# Nanobody variants against an Actinomycetota polyketide cyclase/dehydrase/lipid transport protein

Target sequence, possibly one domain of the protein: MERLSYIDEHAREVDANRDRAWKAVCRVAGTDPANPSGAMTGFAVESAEEPSRLALHGRHWFSRYQLIFELDEHGPGRTTVRAITRAEFPGPHGKVYRALVIGTGGHVLVVRWMLRKIAAAA

Starting nanobody (VHH) sequence: QLQLVESGGGLVQAGGSMRLSCAASGFSDDDPFGWHRQAPGKQRELVAKIHGDSTYYDDSVKGRFTISRDNTKNTVYLQMNSLKVEDTAVYYCAAREKRGDDSRVYWGQGTQVTVSS

The starting design laid its CDR3 along the target strand from E9 to E13. Binder residues D101, S103 and V105 made backbone-to-backbone hydrogen bonds with target E13, A11 and E9, respectively. Binder R96 formed a salt bridge with target E13, binder D102 paired with target R12, R112 and R116, and framework W107 hydrogen-bonded to target E9.

All structures and binding effects were computed predictions, not measurements. Residues are numbered sequentially along each chain, without an antibody scheme. Each design was made from, and compared with, the best one so far, called the baseline.

## 1. S103N

Predicted affinity for the S103N variant went down. Serine had hydrogen-bonded to the backbone of target A11 through both its main chain and its hydroxyl, whereas the variant could not be placed reliably. Asparagine may be too large to sit so close to the strand.

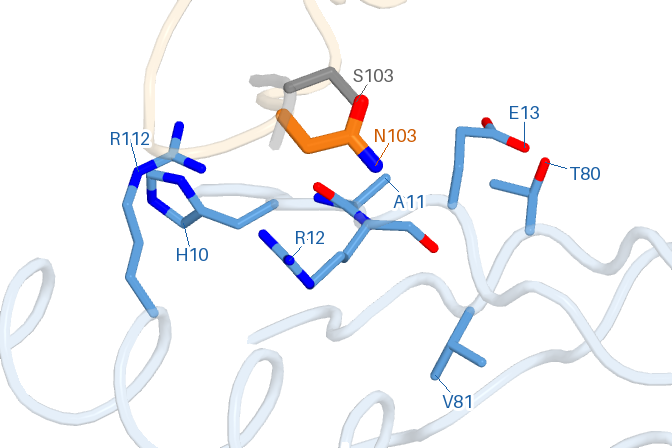
S103N laid onto the baseline pose, with the old side chain gray, the new one orange and target residues, including A11, R12 and R112, blue. The close-ups each come from a single predicted structure, whose polar contacts are dashed; the text goes by what most predictions agree on, which may be fewer bonds.

## 2. D102L and R104E

In the model, D102L with R104E rendered the binder less sticky toward the target. Leucine could not keep the aspartate's salt bridges to target R12, R112 and R116, and glutamate reversed the charge of a residue that had rested against target H10. No dependable pose emerged, and either substitution could have been responsible.

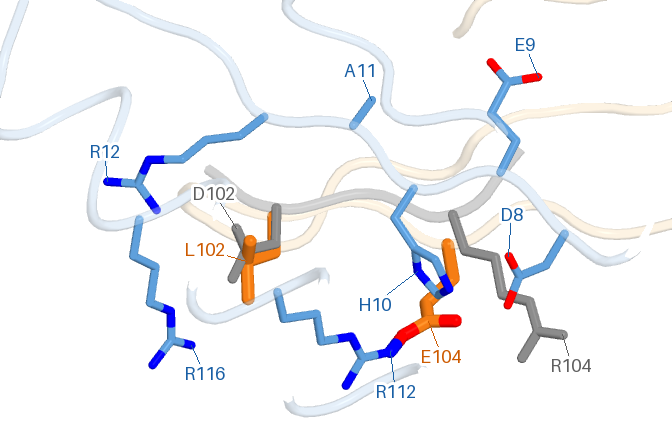
D102L and R104E with target D8, H10, R12, R112 and R116.

## 3. S103W and R104N

Set against the baseline, the S103W and R104N variant was predicted to bind worse. A bulky indole replaced the serine at target A11, and a short amide replaced the arginine at target H10. Crowding and lost packing were both plausible, but the binder's position was uncertain.

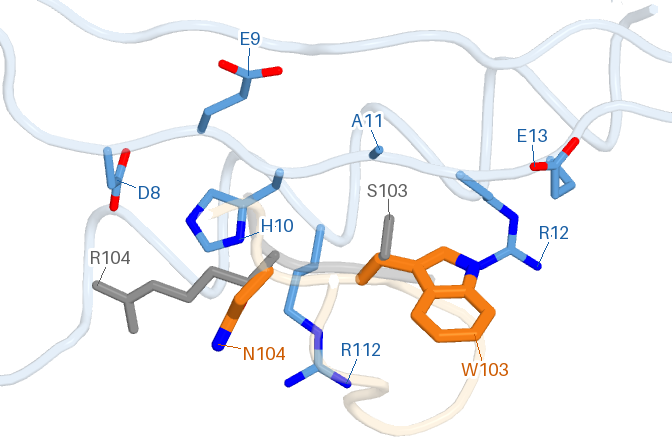
S103W and R104N with target D8 through E13 and R112.

## 4. D101E

Predicted affinity for the D101E variant stayed about the same. Aspartate had leaned on target R12 and bonded to the E13 backbone, while the longer glutamate formed a salt bridge with R12 instead. Elsewhere, binder Q43 and K49 gained hydrogen bonds to target E49 and T80, respectively, and binder Y56 met target H74. Gains and losses apparently balanced, and the substitution was not kept.

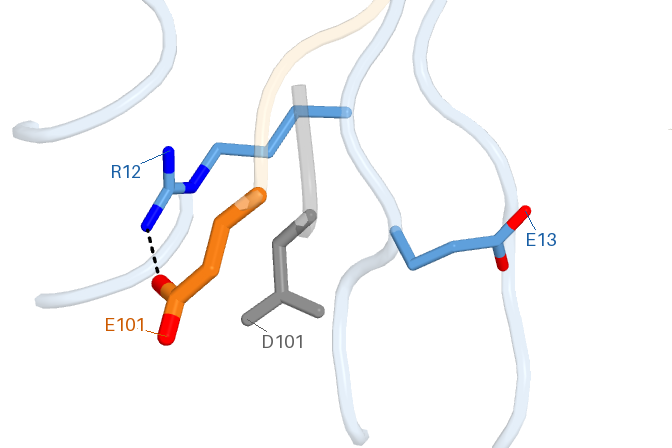
D101E with target R12 and E13.

## 5. R104Y

R104Y made the binder less sticky in the prediction. Arginine had lain against target H10, and with tyrosine the complex had no well-defined arrangement. A rigid, neutral ring may be a poor replacement for a flexible cation near the target's acidic D8 and E9.

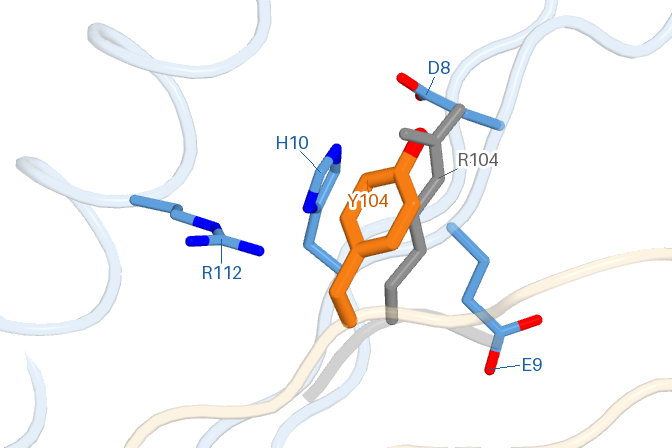
R104Y with target D8, E9, H10 and R112.

## 6. S103E and R104S

The S103E and R104S variant was compared with the baseline, and its computed binding was worse. It gave up the hydroxyl bonded to target A11 and the long side chain against target H10. Without a trustworthy pose or either substitution alone, their effects could not be separated.

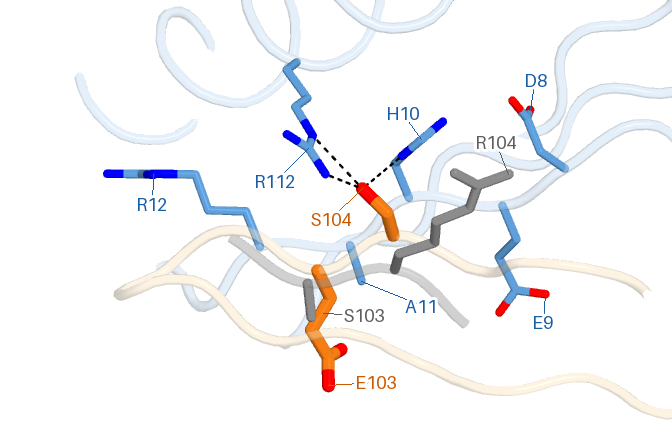
S103E and R104S with target H10, A11, R12 and R112.

## 7. D101S and V105Y

Expected affinity for the D101S and V105Y variant was essentially unchanged. Serine only grazed target A11, R12 and E13, losing the aspartate's packing and backbone bond. Tyrosine kept the valine's contacts with target E9 and extended to A11 and R82, while binder Q43 engaged target E49 and R53. The added contact may have offset the loss, and neither substitution was carried forward.

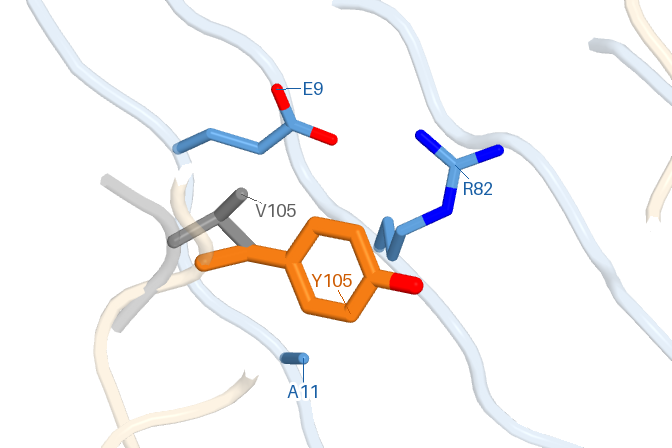
V105Y with target E9, A11 and R82.

## 8. D101W and V105H

Together, D101W and V105H left the modelled binder less sticky. The original residues had held the ends of the backbone pairing, at target E13 and E9, and the variant found no convincing placement. Either ring might have disturbed that pairing.

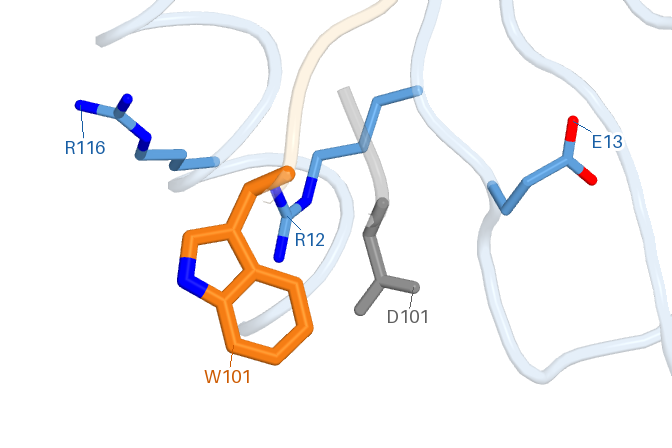
D101W laid onto the baseline pose, with target R12, E13 and R116.

## 9. R104P

The R104P variant's predicted binding was judged worse than the baseline's. The arginine that had contacted target H10 was gone, and the pose became uncertain. Proline also restricts the backbone, which may have distorted the strand pairing made by binder S103 and V105 on either side.

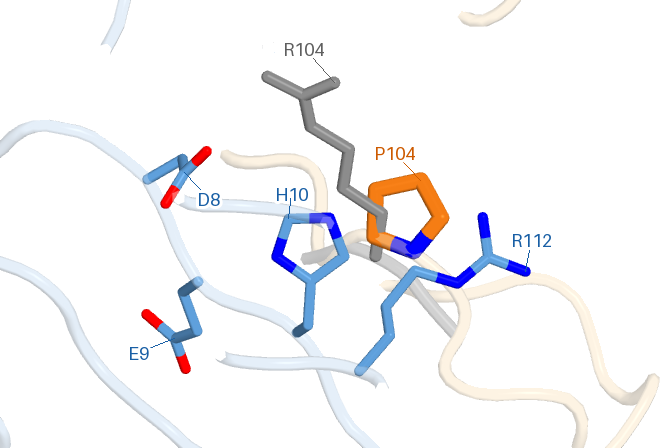
R104P with target D8, E9, H10 and R112.

## 10. D101L and S103N

Predicted affinity fell with D101L and S103N. The earlier contacts with target A11, R12 and E13 gave way to an unresolved interface. S103N had been unfavorable alone and could account for the decline, so this design said little about the leucine.

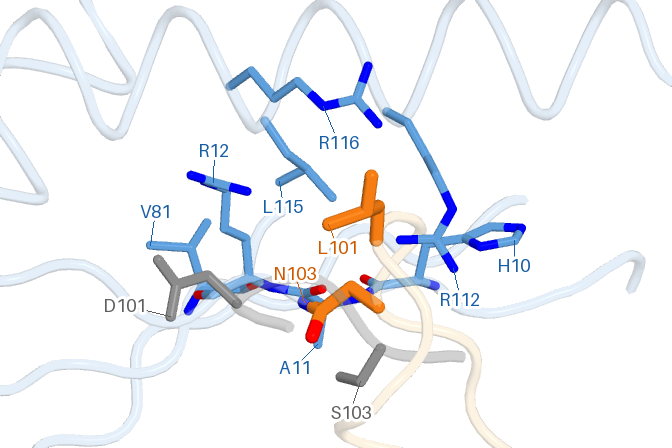
D101L and S103N laid onto the baseline pose, with target A11, R12, R112 and L115.

## 11. S103R and V105Y

S103R with V105Y reduced the binder's computed stickiness. Serine and valine had paired with target A11 and E9, but the variant's contacts could not be assigned. Because V105Y had been tolerated in design 7, the likelier cause was arginine, a long cation introduced near target R112.

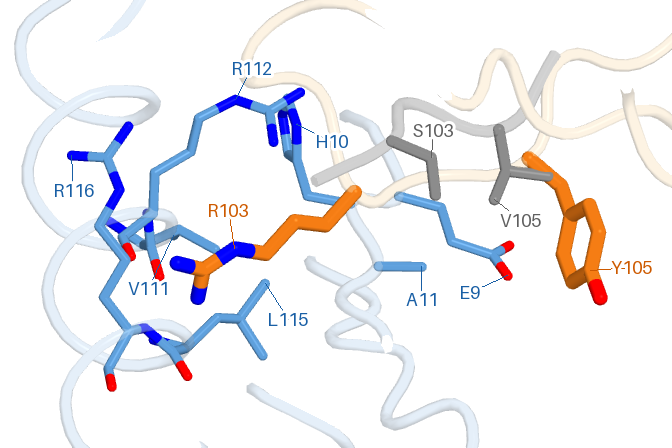
S103R and V105Y laid onto the baseline pose, with target E9, A11, R112 and L115.

## 12. R104H and V105E

Weighed against the baseline, the R104H and V105E variant was predicted to bind worse. Histidine shortened the side chain at target H10, and glutamate put an acid where valine had touched target E9. Charge repulsion was a possible cause, though there was no reliable pose to confirm it.

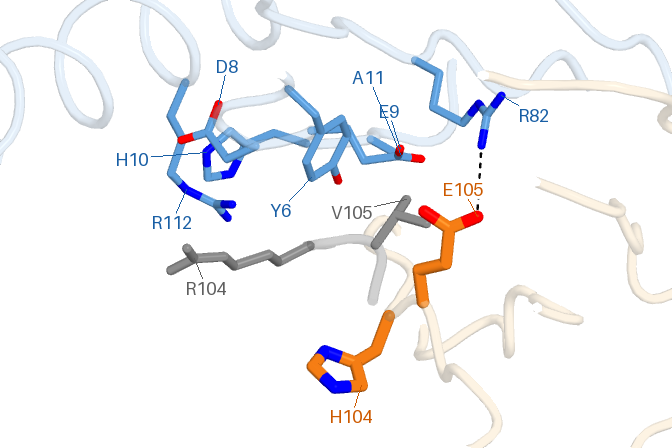
R104H and V105E with target D8, E9, H10 and R82.

## 13. D101L and V105I

Predicted affinity for the D101L and V105I variant went up. Leucine kept the backbone bond to target E13 and packed against E13 as well as R12. Isoleucine kept the bond to target E9 and spread its packing to H10. Both may have covered the nonpolar parts of the strand better, but neither could be credited alone. This design became the baseline.

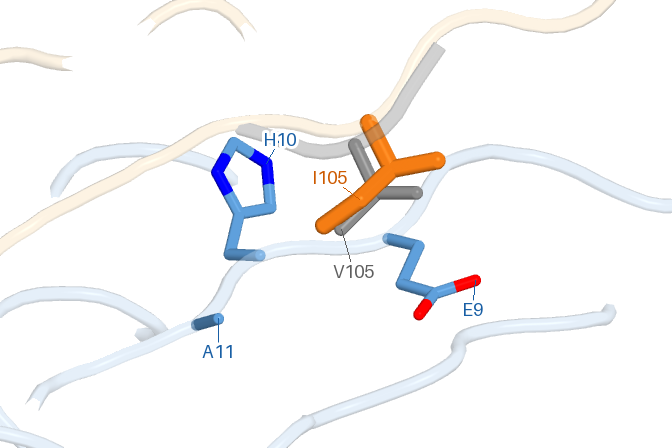
V105I with target E9, H10 and A11.

## 14. D31N and S103A

In the model, D31N with S103A rendered the binder far less sticky. Binder D31, in CDR1, had made no consistent target contact, while S103 had paired with target A11, and the variant had no settled pose. That cast suspicion on S103A. However, serine bonded only through its backbone in this baseline, as alanine also could, so the contacts did not explain the large drop.

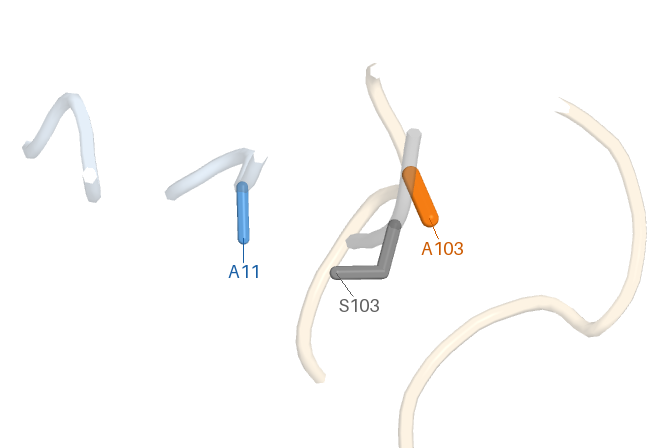
S103A with target A11.

## 15. R99L and I105V

The R99L and I105V variant was compared with the baseline, and its predicted binding was better. Binder R99 had sat close to the equally positive target R112. Leucine removed that like-charge pairing and made a backbone hydrogen bond to R112. The restored valine kept its bond to target E9 and lay against E9, H10 and A11.

The pose also shifted. Binder Q43 engaged target E49 and R53, and binder K49 formed a salt bridge with target E13. Binder L101 lost its hold on E13, and binder R104 lost a salt bridge it had made to target D8. Relief of repulsion was a plausible reason for the gain, though it was not isolated. Both substitutions were carried forward.

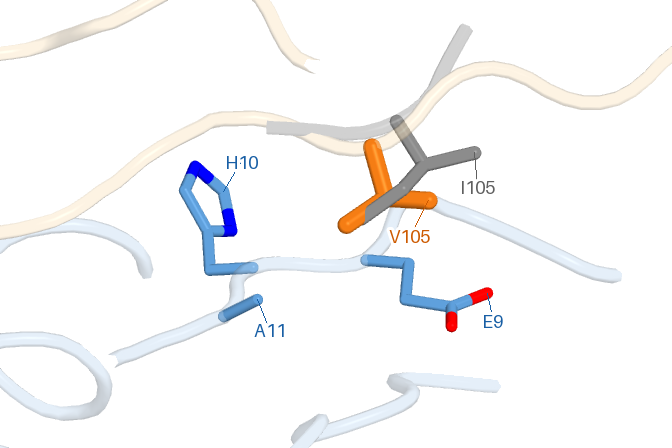
I105V with target E9, H10 and A11.

## 16. R96K and L101G

Predicted affinity dropped sharply with R96K and L101G. Arginine had formed a salt bridge with target E13 and leucine had covered target R12, but the variant could not be positioned with confidence. Lysine has a shorter reach, while glycine removes packing and loosens the loop, and either might have mattered.

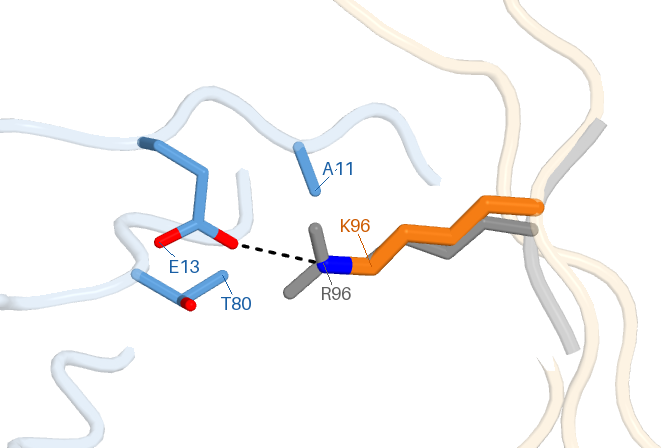
R96K with target A11, E13 and T80.

## 17. V105H

V105H made the modelled binder much less sticky. Valine had fitted against target E9, H10 and A11, whereas histidine yielded no credible pose. Size alone seemed an unlikely cause, since tyrosine had been tolerated in design 7. The position may prefer hydrophobic residues that readily adopt a strand conformation.

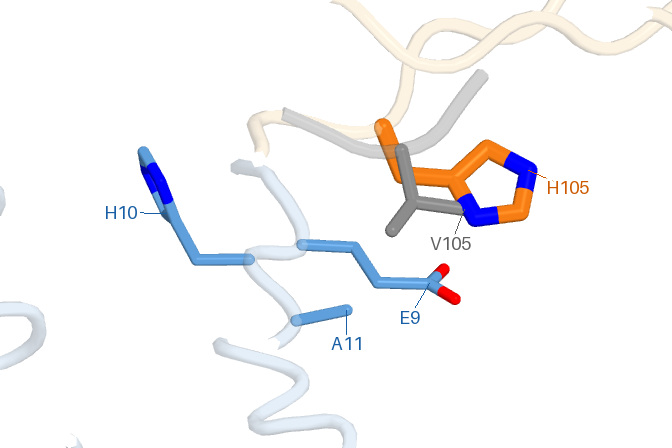
V105H with target E9, H10 and A11.

## 18. D102V and R104A

Against the baseline, the D102V and R104A variant's computed binding was far worse. Valine could not reproduce the aspartate's salt bridges to target R12 and R112, and alanine removed most of the side chain that had met target H10. The resulting pose was uncertain, and both losses may have contributed.

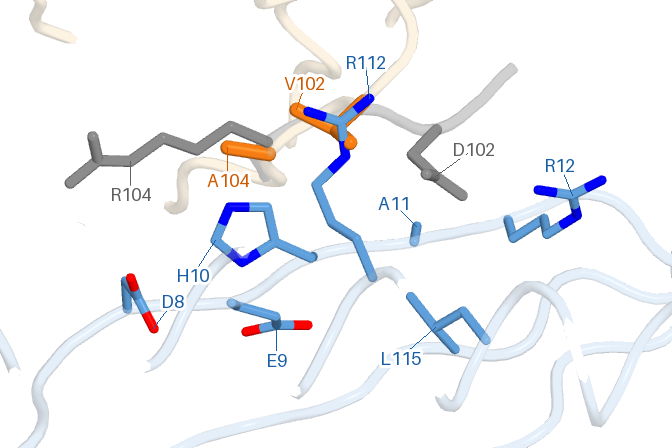
D102V and R104A laid onto the baseline pose, with target H10, R12 and R112.

## 19. R96Y

Predicted affinity for the R96Y variant rose greatly. The arginine's salt bridge with target E13 gave way to tyrosine packing against target A11. In CDR2, binder K49 and Y56 gained packing against target H74 and G75, respectively. With K49 already paired to E13, the arginine may have been dispensable, and a ring may have better covered the small alanine. The substitution was kept.

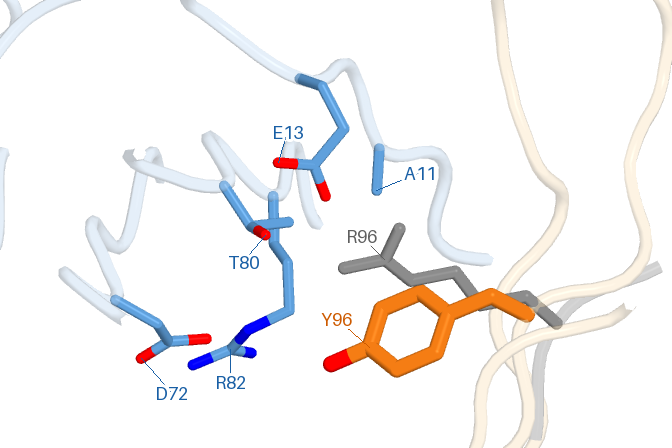
R96Y with target A11, E13, D72, T80 and R82.

## What the predictions favor

Design 19 was the best overall, with a confidently modelled interface and far better predicted binding than the start. It differed from the start by R96Y, R99L and D101L.

Its sequence: QLQLVESGGGLVQAGGSMRLSCAASGFSDDDPFGWHRQAPGKQRELVAKIHGDSTYYDDSVKGRFTISRDNTKNTVYLQMNSLKVEDTAVYYCAAYEKLGLDSRVYWGQGTQVTVSS

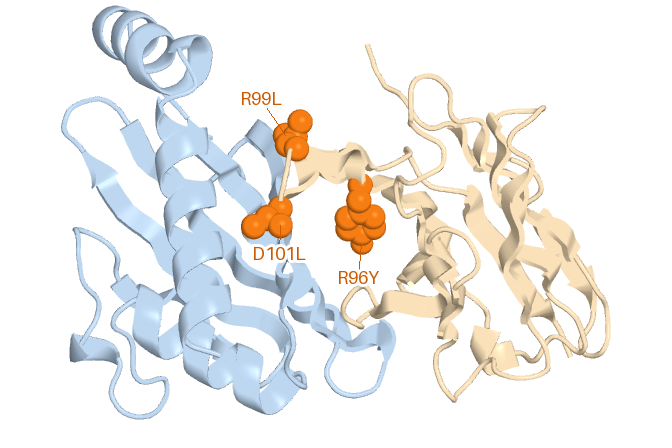
The whole final complex, with the target pale blue, the binder pale orange and the side chains that differ from the start as orange spheres.

The predictions favor a CDR3 that pairs with the target strand, with binder S103 opposite target A11 and binder V105 opposite target E9. They favor keeping serine at 103, arginine at 104 against target H10, and aspartate at 102 for target R12 and R112, although D102 was never changed alone. Position 105 suits valine or isoleucine, and tyrosine was tolerated in one pairing.

Around that core, the favored side chains are uncharged: tyrosine at 96 over target A11, leucine at 99 near target R112 and leucine at 101 on target R12. Only the tyrosine's benefit was isolated. Further support came from binder positions that were never varied: Q43 at target E49 and R53, L46 at target D72 and H74, K49 at target E13, H74 and T80, Y56 at target E73 to G75, and W107 at target E9 and R82.

The predictions argue against larger residues at 103, tyrosine or proline at 104, and histidine at 105. On the weaker evidence of paired substitutions, they also discourage a positive charge at 99, glycine at 101, loss of the acid at 102, alanine at 103, and an acid at 104 or 105.